Designing a minibinder against a YopX family protein

The target is a YopX family protein from Eubacteriales, with this sequence: MREILFKAKRKNWRDLPKEEWWVEGSYHHQTDYYGESCDKHYIIDGTETDMEGYGEHYEIDLETLCQYTGLKDKNGNRIWENDIISINTYDYMEPSEDFFGKVVYCEAWACWCIQQPDNEKPIPLCECEGSYQTDRFVEGSTFDNPELFEGE

The starting binder is: GDIYTGWAILRSKDGRIFLASAEYDESTRIYTITVNDPEVRPDIYRAIVPIKIDGELRVRIFDAYVTPSN

Folding the sequences together gives this model.
Amino acid sequence: MREILFKAKRKNWRDLPKEEWWVEGSYHHQTDYYGESCDKHYIIDGTETDMEGYGEHYEIDLETLCQYTGLKDKNGNRIWENDIISINTYDYMEPSEDFFGKVVYCEAWACWCIQQPDNEKPIPLCECEGSYQTDRFVEGSTFDNPELFEGE
Amino acid sequence: GDIYTGWAILRSKDGRIFLASAEYDESTRIYTITVNDPEVRPDIYRAIVPIKIDGELRVRIFDAYVTPSN
């Protein structure tokens, strides 16, 4: 079964310690509160529960919402939408091609892609694989490390 | 020969990430990585180097011994 996860920075994260910025879990868009319209966005962390047995709800900065790709890098880190990654590929036990860029979802192909710098055309991640081995590494994210993708 | 410029990402053995500049000399096939960050100590780093060569992006990933320029 494919794991469905999201992460986002908490609303007003600039006022929080860095270790409390990101939360992971299920995404919930609340449009109603006791019969009145609202527009609230939450991450629900099912690994923590309040006194009533519900998962911990964190209001989020929606602009930072990222979906889990279902992939892990060589170090076991989850690879998320907008992560900046590098990829080494190997064909028949020898190095082949290298890739670098940010992870994006390509609507046209309905798949996760790597968007390389300098307006390169996105490449489906399945086309960035070696026949022998594929090593992916999370280097940062466009939210926390935009300079890595832009070279500034 | 032609000199191409870009940037590099340097990953230390303990996982720290640093931004650097890069040049590629096509005639010698030598990459020159320059970093100006006092927290970069002389050591072997994993370098990720995206450089545009003749309008096409070329990415190379290799281990490099790096010393900071002061």

All structures and binding outcomes here are computed predictions, not measurements.

Are the binder mutations Leu19Phe and Arg46Ala likely to reinforce the interaction? No, they likely undermine it severely, so the starting design remains the incumbent, our best so far. Leu19 lay against target Glu147, Leu148, Gly151 and Glu152, and Arg46 hydrogen-bonded to target Asn88. The variant cannot be placed reliably, leaving the cause open.

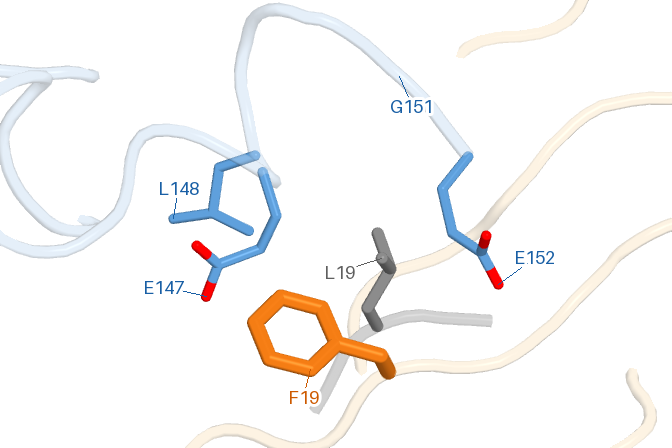
Leu19Phe near target Glu147, Leu148, Gly151 and Glu152, with the old side chain gray, the new orange and the target blue. The close-ups each come from a single predicted structure, whose polar contacts are dashed; some don't hold up in repeat predictions, and the text doesn't count them.

Suppose a colleague expects Ile9Leu with Arg11Lys to bind more poorly. Does the prediction agree? Yes, far more poorly. Ile9 touched target Phe100 and Leu148, while Arg11 formed a salt bridge with target Glu139. Both mutations preserve chemistry, yet no convincing complex emerges, so shape may matter.

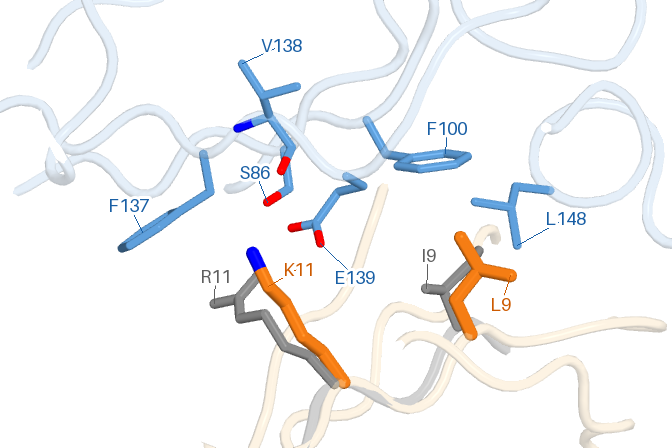
Ile9Leu and Arg11Lys laid onto the incumbent's pose, near target Phe100, Phe137, Glu139 and Leu148.

Is Trp7Arg with Pro50Leu predicted to strengthen or weaken binding? To strengthen it, and this design becomes the incumbent. Arg7 gives up tryptophan's broad packing but hydrogen-bonds to the target backbone at both Leu148 and Phe149, where tryptophan bonded only to Leu148. Arginine plausibly suits the exposed carbonyls at this helix end. Leu50 keeps the contact with target Phe100 and may fit a strand better than proline. Either could contribute.

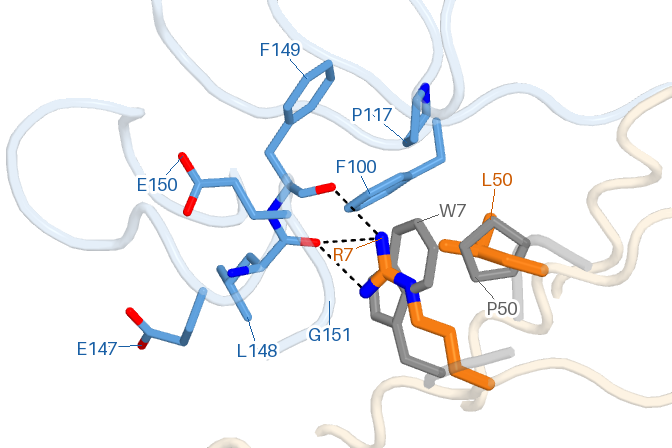
Trp7Arg and Pro50Leu beside target Phe100, Leu148, Phe149 and Gly151.

Are Arg7Ser and Arg46Lys likely to reinforce the interaction? No, they likely undermine it. Arg7's backbone bonds disappear, as do Arg46's contacts with target Asn88 and Phe137. Neither replacement finds a lasting partner, and serine is probably too short to reach the helix.

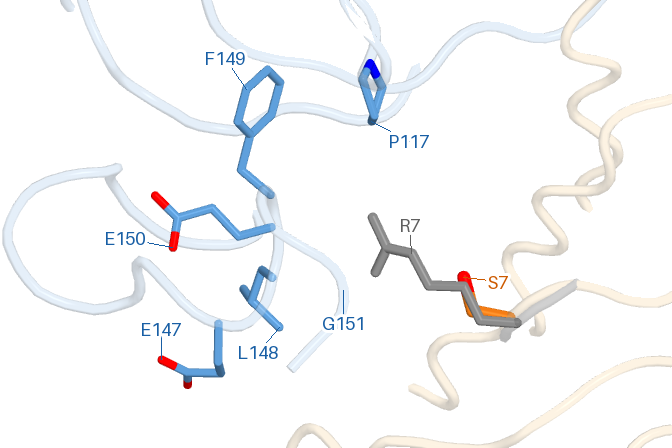
Arg7Ser beside target Leu148, Phe149 and Gly151.

Should we expect poorer binding from Ile9Val with Val59Phe? Yes, much poorer. Val9 keeps target Leu148 but loses Phe100. Phe59 still touches target Phe100, but trades Asp98 and Phe99 for Gln116 and Pro117. Shrinking one hydrophobic side chain and enlarging another may spoil a close fit.

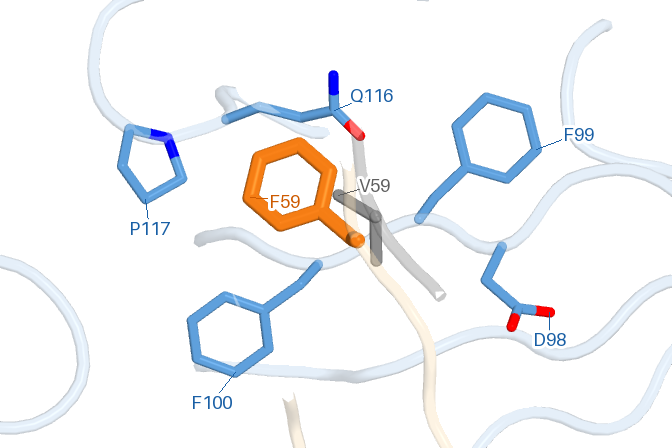
Val59Phe among target Asp98, Phe99, Phe100, Gln116 and Pro117.

Do Arg7Ile and Leu19Met strengthen or weaken predicted binding? They weaken it greatly. Isoleucine's side chain cannot donate hydrogen bonds, and it rests on target Glu152 instead of bonding to the helix. Met19 only grazes target Glu147, where leucine packed. Both losses could matter.

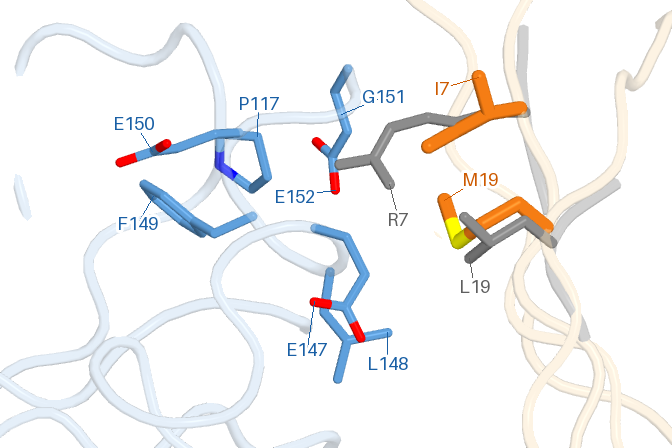
Arg7Ile and Leu19Met along target Glu147 through Glu152.

Is the interaction likely to gain from Glu56Trp and Ile61Thr? No, it likely suffers. Trp56 loses a faint contact with target Glu120. Thr61 keeps the backbone bond to target Asp98 but replaces packing on Asn88 and Asp98 with hydrogen bonds, which may not repay the cost of shedding water.

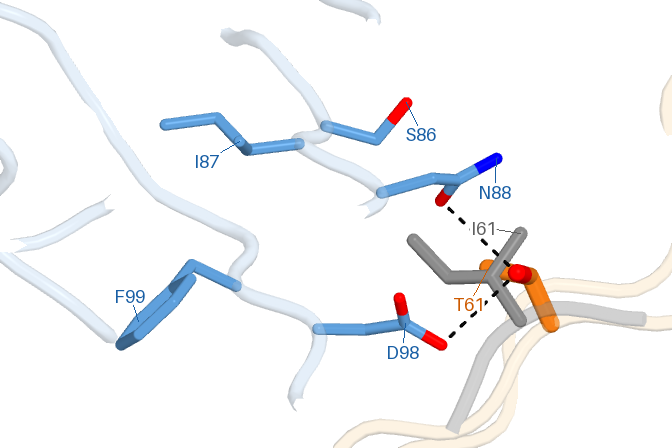
Ile61Thr beside target Ser86, Asn88 and Asp98.

Would our colleague be justified in expecting poorer binding from Arg46Pro with Val59Ser? Yes, the predicted drop is large, and the binder finds no dependable position. Proline can disrupt the strand carrying residue 46, while serine removes hydrophobic surface from against target Asp98, Phe99 and Phe100. Either might suffice.

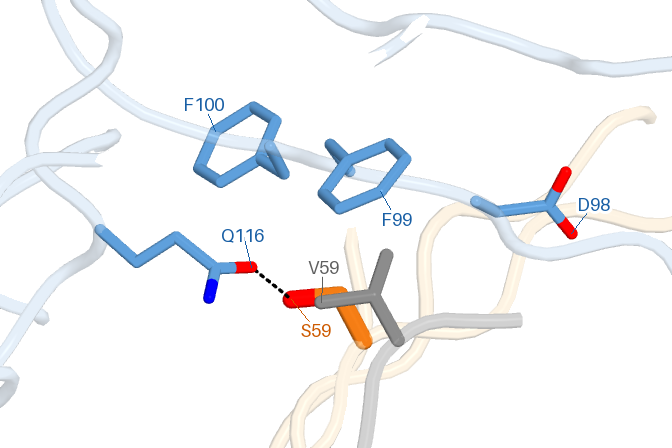
Val59Ser near target Asp98, Phe99 and Phe100.

Which way do Glu56Asp and Leu57Tyr move predicted binding? Neither way appreciably, so the incumbent stays. Asp56 settles against target Asn119. Tyr57 exchanges leucine's contacts with target Gln116 and Glu120 for Pro117, Asp118 and a backbone bond to Asn119. This target loop seems to accept alternative arrangements.

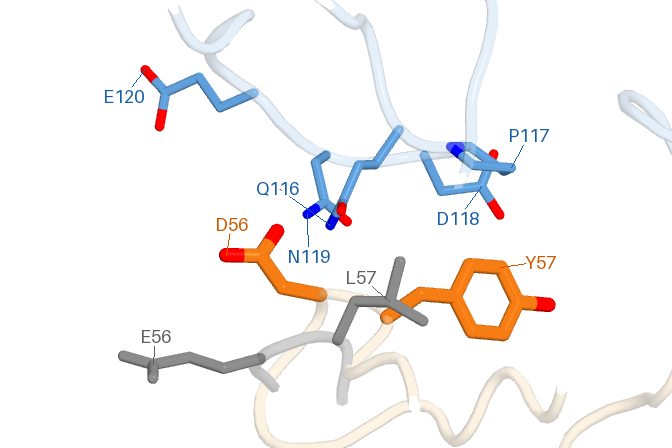
Glu56Asp and Leu57Tyr beside the target loop from Gln116 to Glu120.

Are Leu50Gly and Glu56Arg likely to reinforce the interaction? No, they likely undermine it. Glycine has no side chain to cover target Phe100 as leucine did. Arg56, despite its complementary charge, only brushes target Glu120, as glutamate did. The lost packing seems the likelier cause.

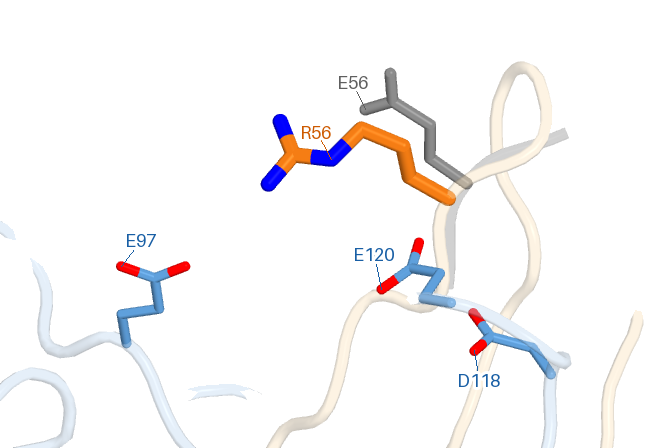
Glu56Arg near target Glu97, Asp118 and Glu120.

Is Arg46Met with Glu56Gln expected to bind more poorly? No, predicted binding is comparable, and the incumbent stays. Met46 loses the hydrogen bond to target Asn88 but still lies on Phe137, while Gln56 remains marginal. That bond therefore looks dispensable when the packing survives.

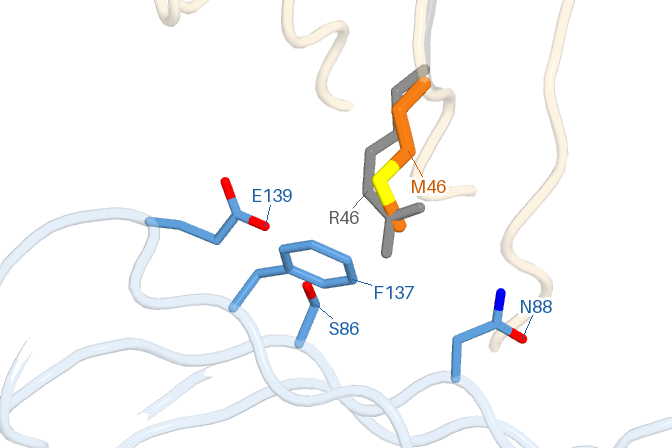
Arg46Met near target Asn88, Phe137 and Glu139.

Is Arg46Trp with Val59Glu predicted to strengthen or weaken binding? To weaken it sharply, with no trustworthy complex to inspect. Glutamate would bring negative charge where valine met target Asp98 and two phenylalanines, a plausible mismatch, though the bulk of Trp46 could also interfere.

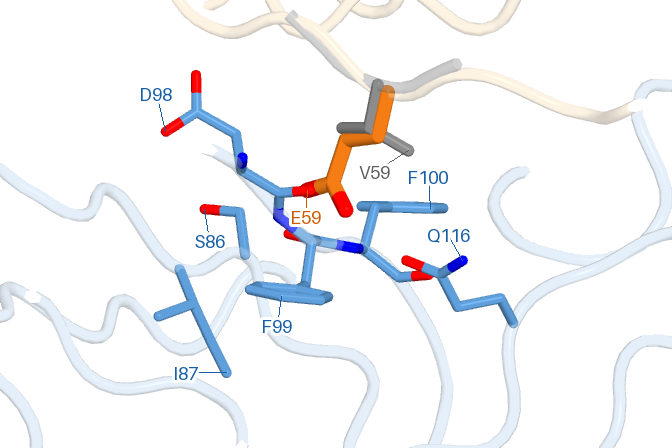
Val59Glu laid onto the incumbent's pose, near target Asp98, Phe99 and Phe100.

Are Arg7Trp and Ile44Val likely to reinforce the interaction? No, they likely undermine it. Tryptophan regains packing on target Pro117 and Glu150 but forfeits the backbone bond to Phe149. Binder position 44 has no lasting target contact either way, which points toward a preference for Arg7, although an internal effect of Val44 remains possible.

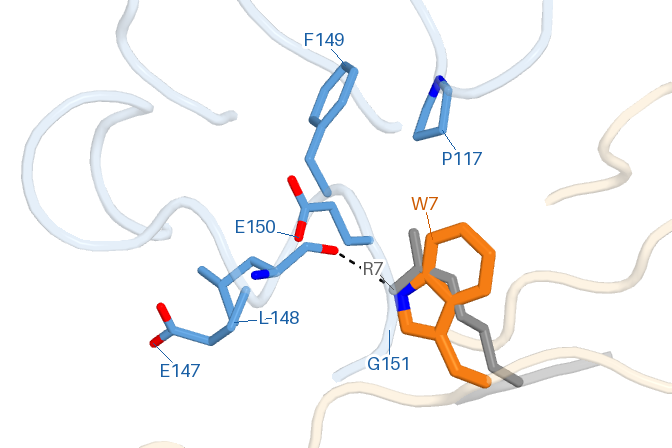
Arg7Trp beside target Pro117 and Leu148 through Gly151.

Our colleague expects poorer binding from Arg7Gly with Arg46Gln. Do the predictions concur? Yes, by a wide margin. Gly7 lets go of the target helix, and Gln46 scarcely reaches target Asn88 and Phe137. Binder Ile17 and Leu19 also lose their helix contacts, suggesting that this whole edge loosens.

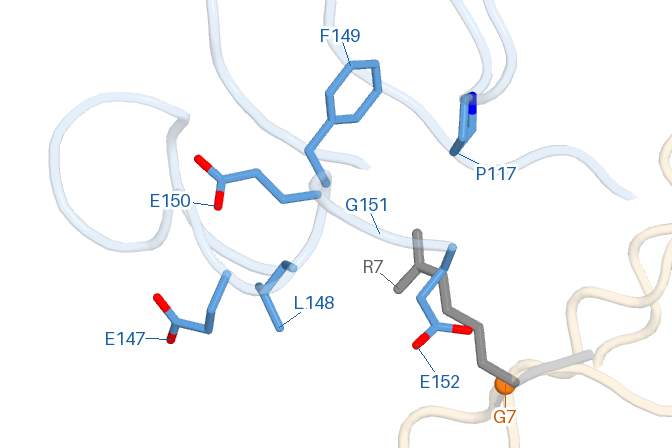
Arg7Gly beside target Glu147 through Glu152.

Do Ile48His and Leu57Tyr strengthen or weaken predicted binding? They weaken it markedly. Tyr57 repeats the contacts it made in the earlier, neutral design, so suspicion falls on His48. Histidine keeps target Phe100 and Glu139 and adds a hydrogen bond to the latter, but its polar ring may fit less well than isoleucine.

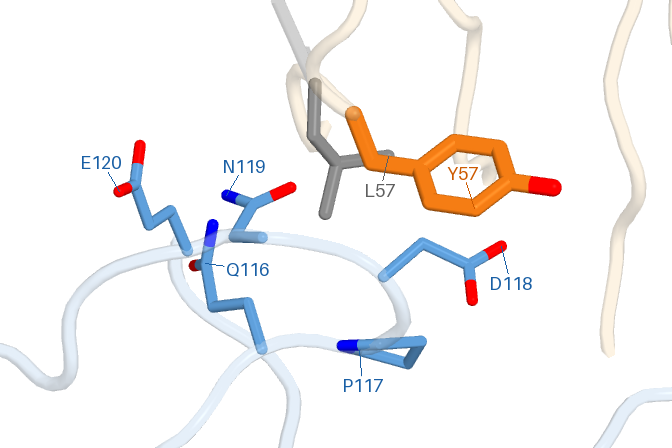
Leu57Tyr beside the target loop from Gln116 to Glu120.

Are Lys52Arg and Ile61Trp likely to reinforce the interaction? No, they likely undermine it badly. Arg52 turns glancing contacts with target Asp118 and Glu120 into salt bridges, and Trp61 retains isoleucine's partners, target Asn88 and Asp98. Binder Arg11 loses its backbone bond to target Glu139, but the contacts hardly explain so large a drop.

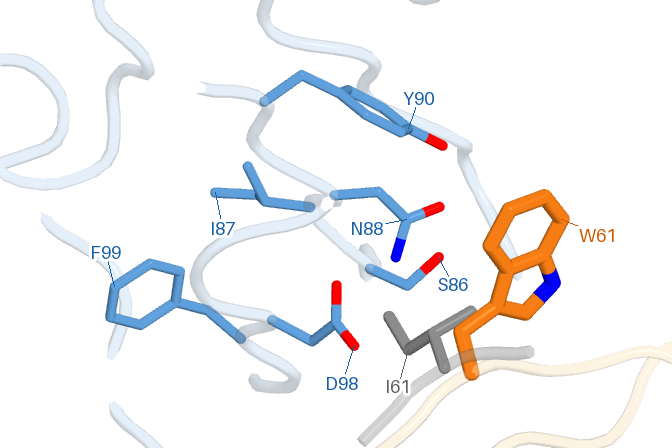
Ile61Trp near target Ser86, Asn88, Tyr90 and Asp98.

Should we expect Arg11Val with Ile17Ser to bind more poorly? No, it is predicted to bind more strongly and becomes the incumbent. Val11 surrenders the salt bridge and backbone bond to target Glu139, and Ser17 only skims target Leu148, where isoleucine packed. These losses do not explain the gain, though smaller side chains might ease crowding.

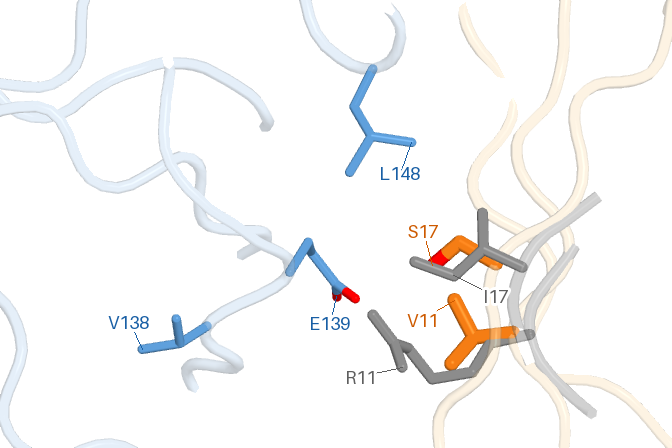
Arg11Val and Ile17Ser near target Val138, Glu139 and Leu148.

Is Ile48Arg with Ile61Met predicted to strengthen or weaken binding? To weaken it drastically, leaving no credible placement. Ile48 covered target Ser86, Phe100 and Glu139, and Ile61 covered target Ser86, Asn88 and Asp98. Longer, more flexible side chains, one of them charged, may fit these sites poorly.

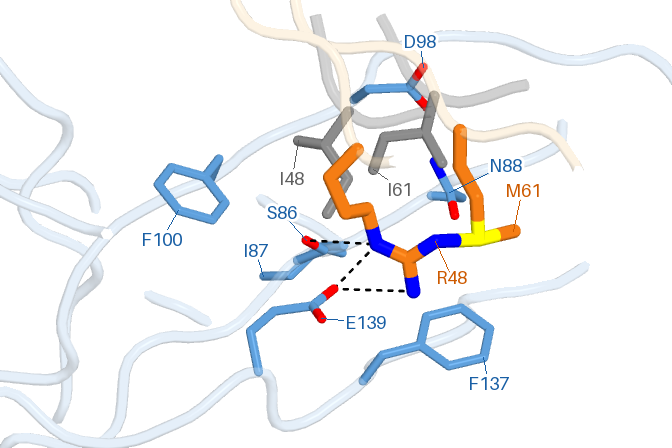
Ile48Arg and Ile61Met near target Ser86, Asn88, Asp98, Phe100 and Glu139.

The best design overall carries Trp7Arg, Arg11Val, Ile17Ser and Pro50Leu. It is predicted to bind far better than the start, with a confidently modelled interface, and its sequence is: GDIYTGRAILVSKDGRSFLASAEYDESTRIYTITVNDPEVRPDIYRAIVLIKIDGELRVRIFDAYVTPSN

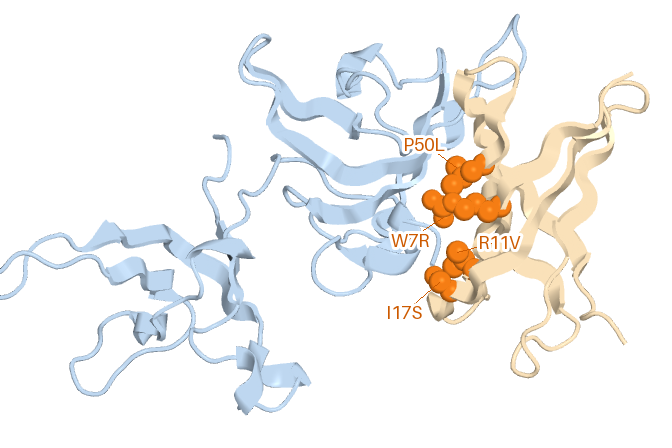
The final complex, with the target pale blue, the binder pale orange and the mutated side chains as orange spheres.

So what does this target want? Because mutations came in pairs, the answer is an inference. The predictions favor aliphatic side chains around target Phe100, supplied by binder Ile9, Ile48, Leu50 and Val59. Beside them, binder Ile61 packs on target Ser86, Asn88 and Asp98 and bonds to the backbone of Asp98. At the target helix, they favor binder Arg7 bonding to the backbone of Leu148 and Phe149, with binder Leu19 against Glu147.

Binder position 46 appears to suit a long side chain lying on target Phe137. Methionine serves, as does arginine, which in the final model also forms a salt bridge with target Glu139. Small residues are favored at binder positions 11 and 17 together, while 56 and 57 allow some variation.

The predictions discourage replacing Arg7, stripping the side chain from position 50, and putting polar or aromatic residues at 48, 59 or 61. Added hydrogen bonds and salt bridges do not by themselves improve predicted binding, and keeping the close hydrophobic fit appears to matter more.